Designing a helical minibinder for a Sphingomonas hemerythrin-like protein

A surface that mixes oily and charged side chains poses a double problem: a binder must cover the hydrophobic groups without stranding the charges beside them. Our target, a hemerythrin-like domain-containing protein from Sphingomonas, offers such a site, built mostly from helices. All structures here come from models, and the effects on binding are predicted by evaluating those interfaces, not measured.

The target sequence is: MRALMQEHRALCEAPSPDSQALGHIRWRLAHCSRQRMTFLHDVVFAAAERHADVPGAADMLSYKAALPAYRQRISTFLARWPMDAIIAEWNLYRAESARFRPQIHRMLQTEDLFLSRLESGLATSGRIEPQRPTIALQAR

The starting binder, 71 residues long, is: MKSRSEELEEEAERELRAMTRRLLELMRRGGGEAEDREIDELFLKIIRFYAPMSREVERVGEEEARERRRR

The predicted pose of the binder on its target:
């Protein structure tokens, strides 16, 4: 997510749109965002509900409550900005897309902090097997 | 053509989906002390898989973006 946002930001710093590169990065961001929403609902929010005593759980549940409104703003933004509109109003697109970057970074930071605190709490509260390597994660 | 970071992301997504499916099955059963403990062990396993893999996908993606800018 962060690397894709940085690439999109770099494309928005150019004086004119690179429509092919923008089309590619926007598709990747949409895919990554969908995968993150699934992870939030199936794992993170479920964990916050079960372990409400863990520091940061209340913040995650507040994000869960705010997520529908945030997703509406994203959906409205995407509907406003097909590629032909981006090309026609480049400076306005650059400005509007930049408003989302701080919000996304805060969401990622809050998630990281909560998951770190939950990991520590679960590791100290019971016998937990060490994480086992998988074929997909053998890059070290 | 898929980049290296896209391939890593897809592999991570498959592994994560398998663990999450197991988690959701256990939570649906509900229950006893043994099941609650297995659920928490699986949460920990998922978190420990997700964080390092997410950082690796981001690291590879940043390297790919830097290489594109040099061209």
């Amino acid at each position: 997510m962060r690397a894709l946002m940085q690439e999109h930001r770099a494309l928005c710093e150019a004086p004119s749109p690179d429509s092919q590169a923008l089309g590619h990065i926007r598709w990747r961001l949409a895919h990554c965002s969908r995968q993150r929403m699934t992870f939030l609902h199936d794992v993170v929010f479920a964990a916050a509900e079960r372990h409400a005593d863990v520091p940061g759980a209340a913040d995650m549940l507040s994000y869960k409550a705010a997520l529908p409104a945030y997703r509406q703003r994203i959906s409205t933004f995407l509907a406003r900005w097909p590629m032909d509109a981006i090309i026609a109003e480049w400076n306005l697109y650059r400005a509007e897309s930049a408003r989302f970057r701080p919000q996304i970074h805060r969401m990622l930071q809050t998630e990281d902090l909560f998951l770190s605190r939950l990991e520590s709490g679960l590791a100290t509260s019971g016998r937990i097997e060490p994480q086992r390597p998988t074929i997909a994660l053998q890059a070290r | 053509m898929k980049s290296r970071s896209e391939e890593l992301e897809e592999e991570a997504e498959r592994e994560l989906r398998a663990m999450t499916r197991r988690l959701l099955e256990l939570m649906r059963r509900g229950g006893g002390e043994a099941e609650d403990r297995e659920i928490d062990e699986l949460f920990l396993k998922i978190i420990r898989f997700y964080a390092p893999m997410s950082r690796e996908v981001e690291r590879v993606g940043e390297e790919e973006a830097r290489e594109r800018r040099r061209r």

The binder's first helix runs past target R28, Q35, F39 and D42. Its second lays F43, L44, I46, I47 and Y50 against a patch that includes target F39, V43, L115 and L122, with salt bridges to target R50 and E119 alongside. Each trial modifies the best design so far and is judged against it.

Trial 1. Consider E6D+L44M. Relative to the starting design, predicted affinity is greatly lowered. Binder E6 originally forms a salt bridge with target R28, and binder L44 rests against target E119 and L122. The variant yields no reliable docked structure, so we cannot tell whether the shorter acid or the more flexible methionine is responsible.

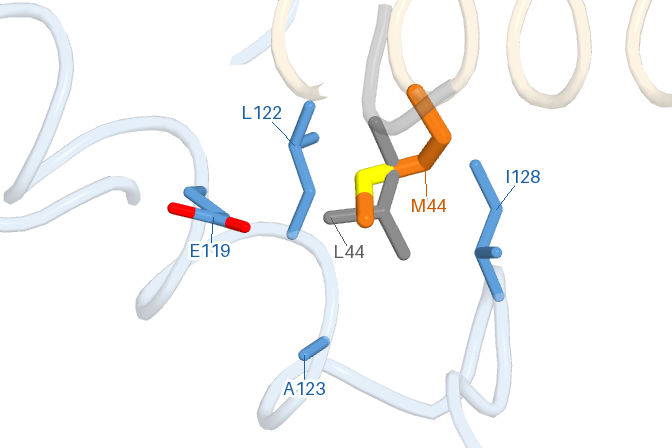
The L44M substitution near target E119, L122, A123 and I128, with the old side chain gray, the new one orange and target residues blue. In every panel, a dashed line is a polar contact in that particular model; a bond that most other predictions lack is treated as absent in the text.

Trial 2. Adding R4P+E13D should make binding tighter. Binder position 4 has no lasting target contact as either residue. D13 still touches target Q35 but lacks the hydrogen bond that E13 makes to target H31. Elsewhere some contacts go, while binder D40 gains a salt bridge to target R127 and packing against I128. The benefit may be indirect, since the changed positions do not explain it. Both substitutions are carried forward.

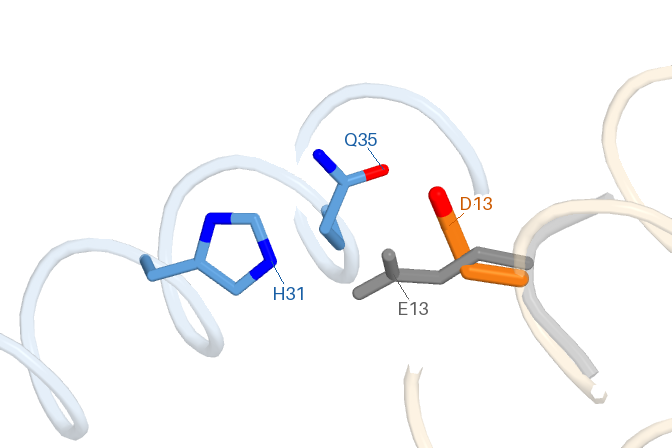
The E13D substitution beside target H31 and Q35.

Trial 3. The L24I+D40N variant is predicted to lose much of its affinity. Binder I24 touches target D42 just as leucine does. N40 keeps the hydrogen bond to target H51, but the neutral amide gives up salt bridges to target R50 and R127. Removing a charge between two arginines is the likelier cause, though it is not tested alone.

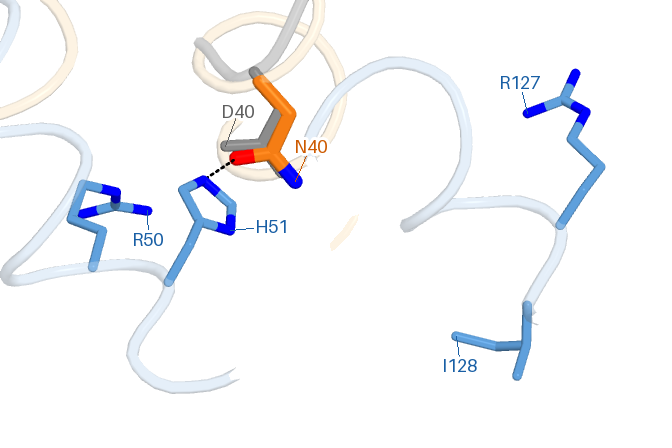
The D40N substitution among target R50, H51, R127 and I128.

Trial 4. For the A51R+E62Y variant, the predicted strength of binding grows. Binder A51 makes no consistent contact, whereas arginine lies along target L115 and S116 and pairs with E119. Binder E62 only grazes target A3, whereas tyrosine covers R2, A3 and Q6. Both new side chains reach unused surface, so either could contribute, and both are kept.

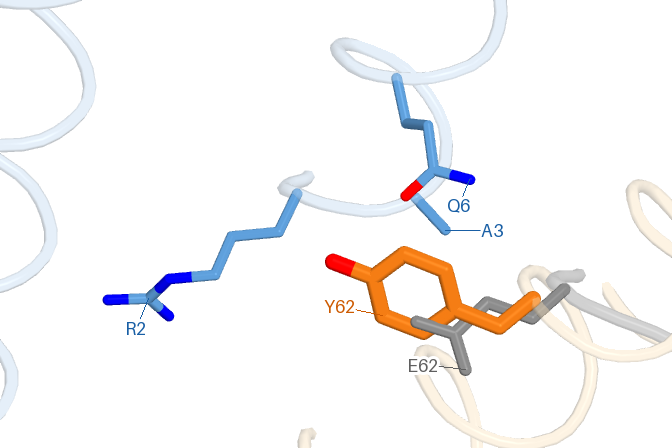
The E62Y substitution beside target R2, A3 and Q6.

Trial 5. Consider T20A+L44A. Predicted affinity falls steeply. In the best design so far, binder T20 touches target D42, and L44 sits against target E119, L122, A123 and I128. Alanine probably leaves gaps at these places, but the variant's placement is too uncertain to show them.

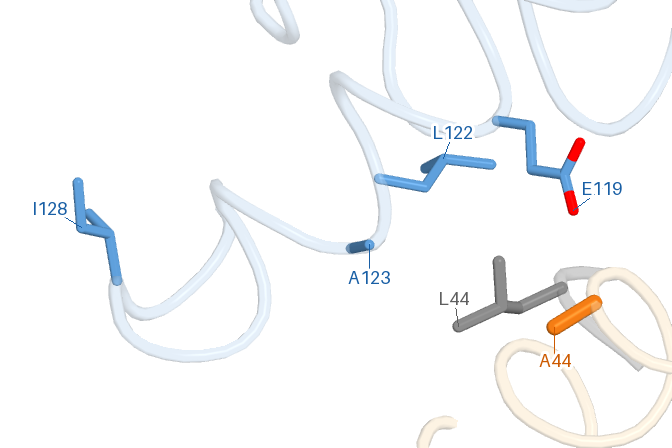
The L44A substitution near target E119, L122, A123 and I128.

Trial 6. Adding D13Q+Y62T should make binding weaker. Binder Q13 stays against target Q35 but loses the hydrogen bond that D13 has acquired there. Binder T62 just brushes target A3, giving up the ring's coverage of R2 and Q6. This suggests that the tyrosine's breadth is useful, although position 13 may share in the loss.

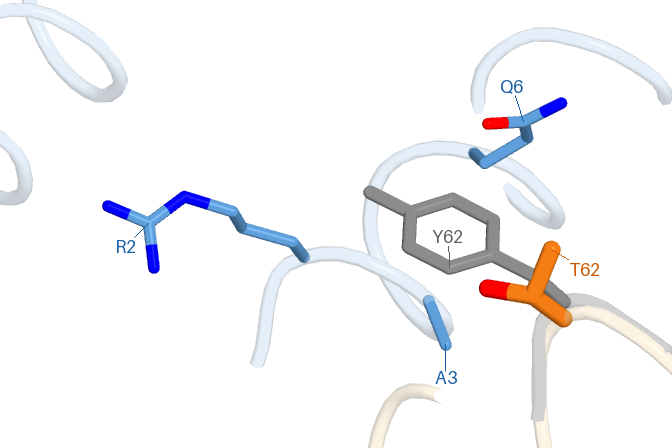
The Y62T substitution beside target R2, A3 and Q6.

Trial 7. The E9D+L16K variant is expected to bind far more weakly. Binder E9 forms a salt bridge with target R28, and L16 lies against target F39; neither replacement holds a contact. Aspartate is one methylene shorter and may fall short of the arginine, while lysine brings a charge to a spot that seems to prefer a nonpolar group.

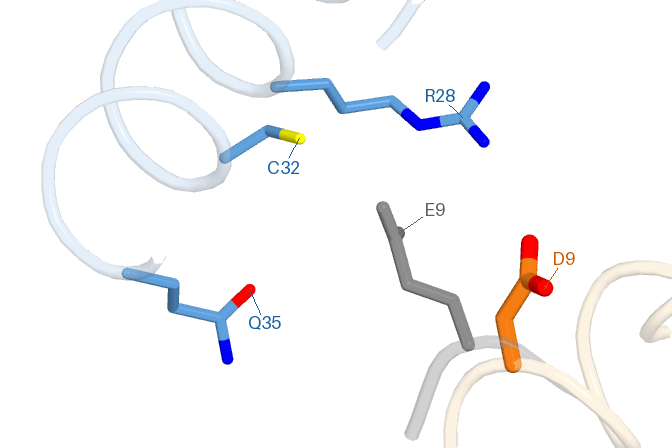
The E9D substitution near target R28, C32 and Q35.

Trial 8. For the L44F+R51K variant, predicted binding strength shrinks sharply. Binder F44 retains three of leucine's neighbours but loses target L122. Binder K51 hydrogen-bonds to target S116, without arginine's packing or its salt bridge to E119. Preserving hydrophobicity and charge is apparently not enough when the shapes differ.

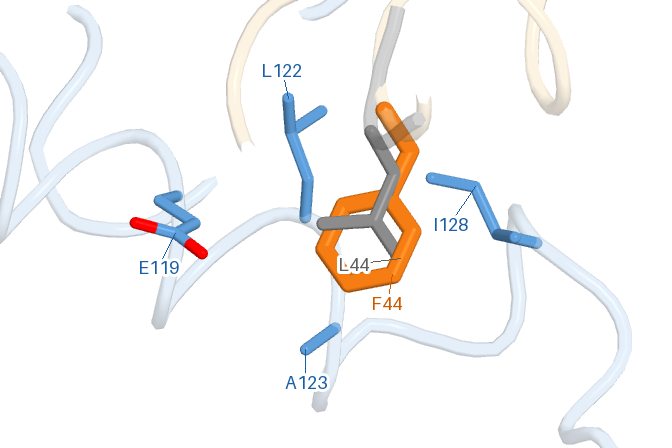
The L44F substitution near target E119, L122, A123 and I128.

Trial 9. Consider S5R+E58Y. Computed affinity is greatly lowered. Binder S5 scarcely meets target R28; arginine here pairs with target E7 but also brings its positive charge close to R28. Binder Y58 lies against target R2 and A3 but loses glutamate's hydrogen bonds to the backbone of M1, R2 and A3. Repulsion and lost backbone bonds are both plausible costs.

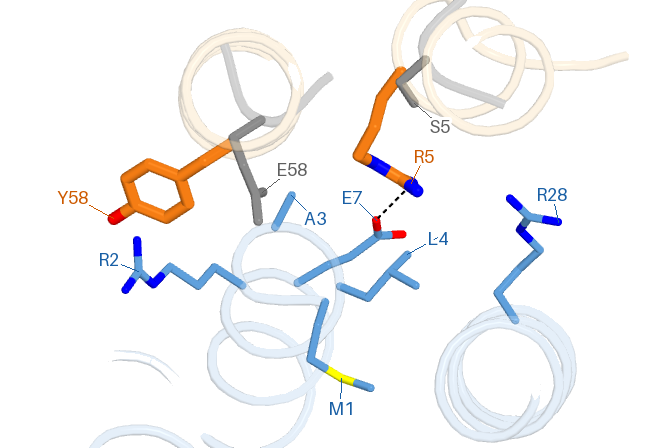
The E58Y and S5R substitutions with target M1, R2, A3, L4, E7 and R28.

Trial 10. Adding D13S+R48Y should make binding much weaker. Binder S13 keeps the hydrogen bond to target Q35 but not the packing. Binder Y48 touches target P130 and replaces the salt bridge to E119 with a hydrogen bond, perhaps a poor exchange. The whole binder also moves, which makes the cause harder to locate.

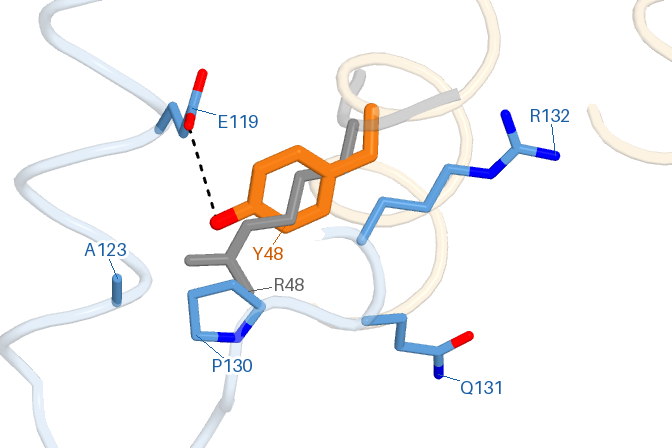
The R48Y substitution near target E119, A123, P130, Q131 and R132.

Trial 11. The L16Y+R51Q variant is predicted to suffer a large loss of affinity. Binder Y16 keeps leucine's contact with target F39 and adds V43. Binder Q51, however, only skims target D112 and L115, and the salt bridge to E119 is gone. The binder repositions, and its E6 lets go of target R28. Losing the arginine may outweigh anything the ring adds.

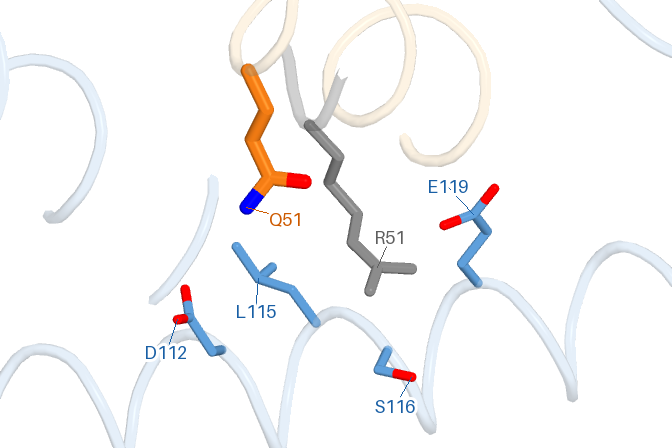
The R51Q substitution near target D112, L115, S116 and E119.

Trial 12. For the E9T+I39W variant, modelled binding strength drops a long way. Threonine removes the charge that binder E9 offers target R28, and tryptophan adds bulk where binder I39 meets target R50. Crowding is possible, but no dependable arrangement of the complex emerges to confirm it.

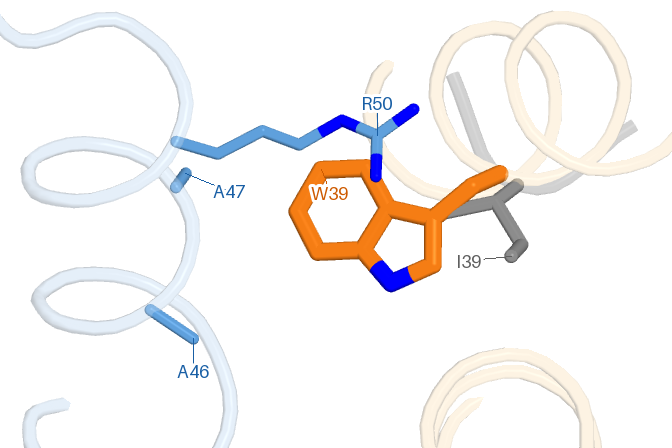
The I39W substitution near target A46, A47 and R50.

Trial 13. Consider I46Q+R51E. Predicted affinity is far lower. Binder I46 touches target F39 and V43, while the polar glutamine keeps only V43. Binder E51 loses all of arginine's contacts, and the binder shifts. An acid is probably unwelcome near target D112 and E119.

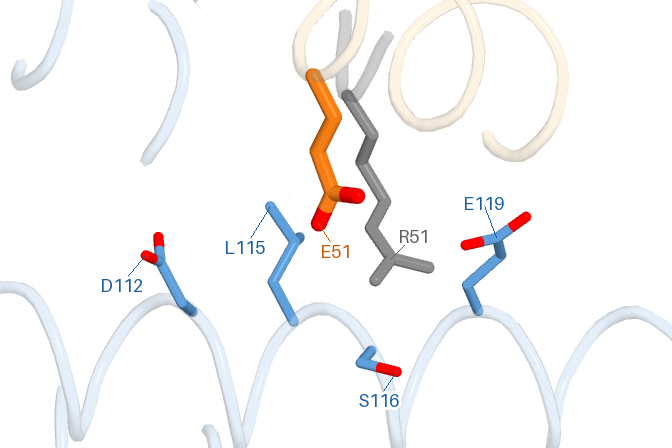
The R51E substitution near target D112, L115, S116 and E119.

Trial 14. Adding L44E+Y62E should weaken binding greatly. Binder E44 still touches target L122 and A123 but loses E119 and I128, and returning position 62 to glutamate leaves only a faint contact with target A3. The binder sits differently too. A carboxylate is likely a poor match for nonpolar neighbours and a nearby acid.

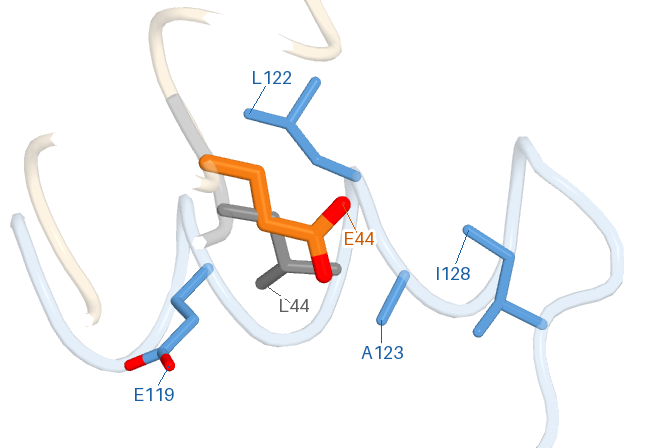
The L44E substitution near target E119, L122, A123 and I128.

Trial 15. The L16W+E58D variant is predicted to gain affinity. Binder L16 touches only target F39, whereas tryptophan spreads over Q35, T38 and F39. Binder D58 stops packing against target M1 but preserves the backbone hydrogen bonds to M1, R2 and A3. Binder E6 loses its salt bridge and D13 its hydrogen bond. The broad indole is a plausible source of the gain, though the shorter acid may help. Both substitutions are kept.

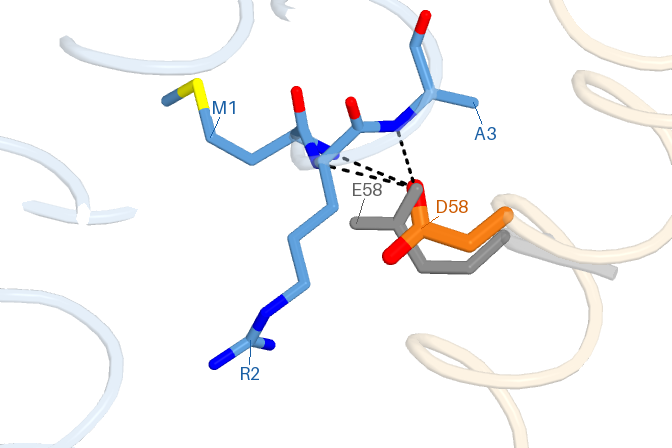
The E58D substitution beside target M1, R2 and A3.

Trial 16. For the E9Q+F43Q variant, the predicted strength of binding persists at about the same level. Binder Q9 turns the salt bridge with target R28 into a hydrogen bond. Binder F43 touches target V43, A46, A47 and R50, but glutamine keeps only A47. New contacts from binder L23 and I47 might compensate, yet the tolerance is not well explained. Neither substitution is carried forward.

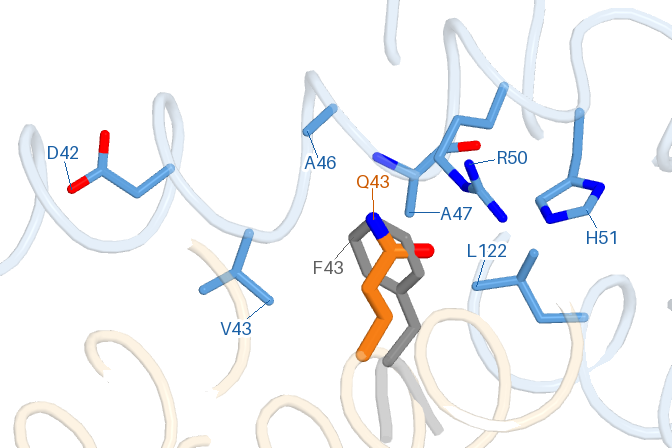
The F43Q substitution among target D42, V43, A46, A47, R50, H51 and L122.

The overall best design comes from trial 15 and carries R4P+E13D+L16W+A51R+E58D+E62Y. It has a confidently modelled interface and is predicted to bind far better than the start.

Its sequence is: MKSPSEELEEEADREWRAMTRRLLELMRRGGGEAEDREIDELFLKIIRFYRPMSREVDRVGYEEARERRRR

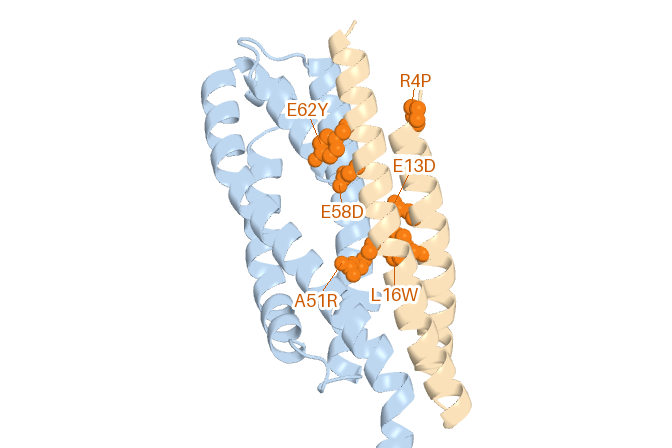
The final complex, with the target pale blue, the binder pale orange and side chains that differ from the start shown as orange spheres.

What does this target want from a binder? Because the substitutions come in pairs, each positional preference is an inference. The predictions favor a hydrophobic centre, with leucine at binder position 44 against target L122 and A123, isoleucine at 46, and tryptophan at 16 over target F39. Binder I47 and Y50 also line this centre but are untested. Around it, they favor an acid at binder position 40 facing target R50, and arginines at 48 and 51 facing target E119. At the target's N-terminus, they favor an acid at binder position 58 to bond with the backbone and a broad ring at 62. Glutamines at binder positions 9 and 43 are tolerated together.

The predictions disfavor replacing binder L44 or R51, even with similar residues, shortening position 9, and putting lysine at 16 or tryptophan at 39. They also argue against placing a positive charge beside target R28 or a negative one beside target E119.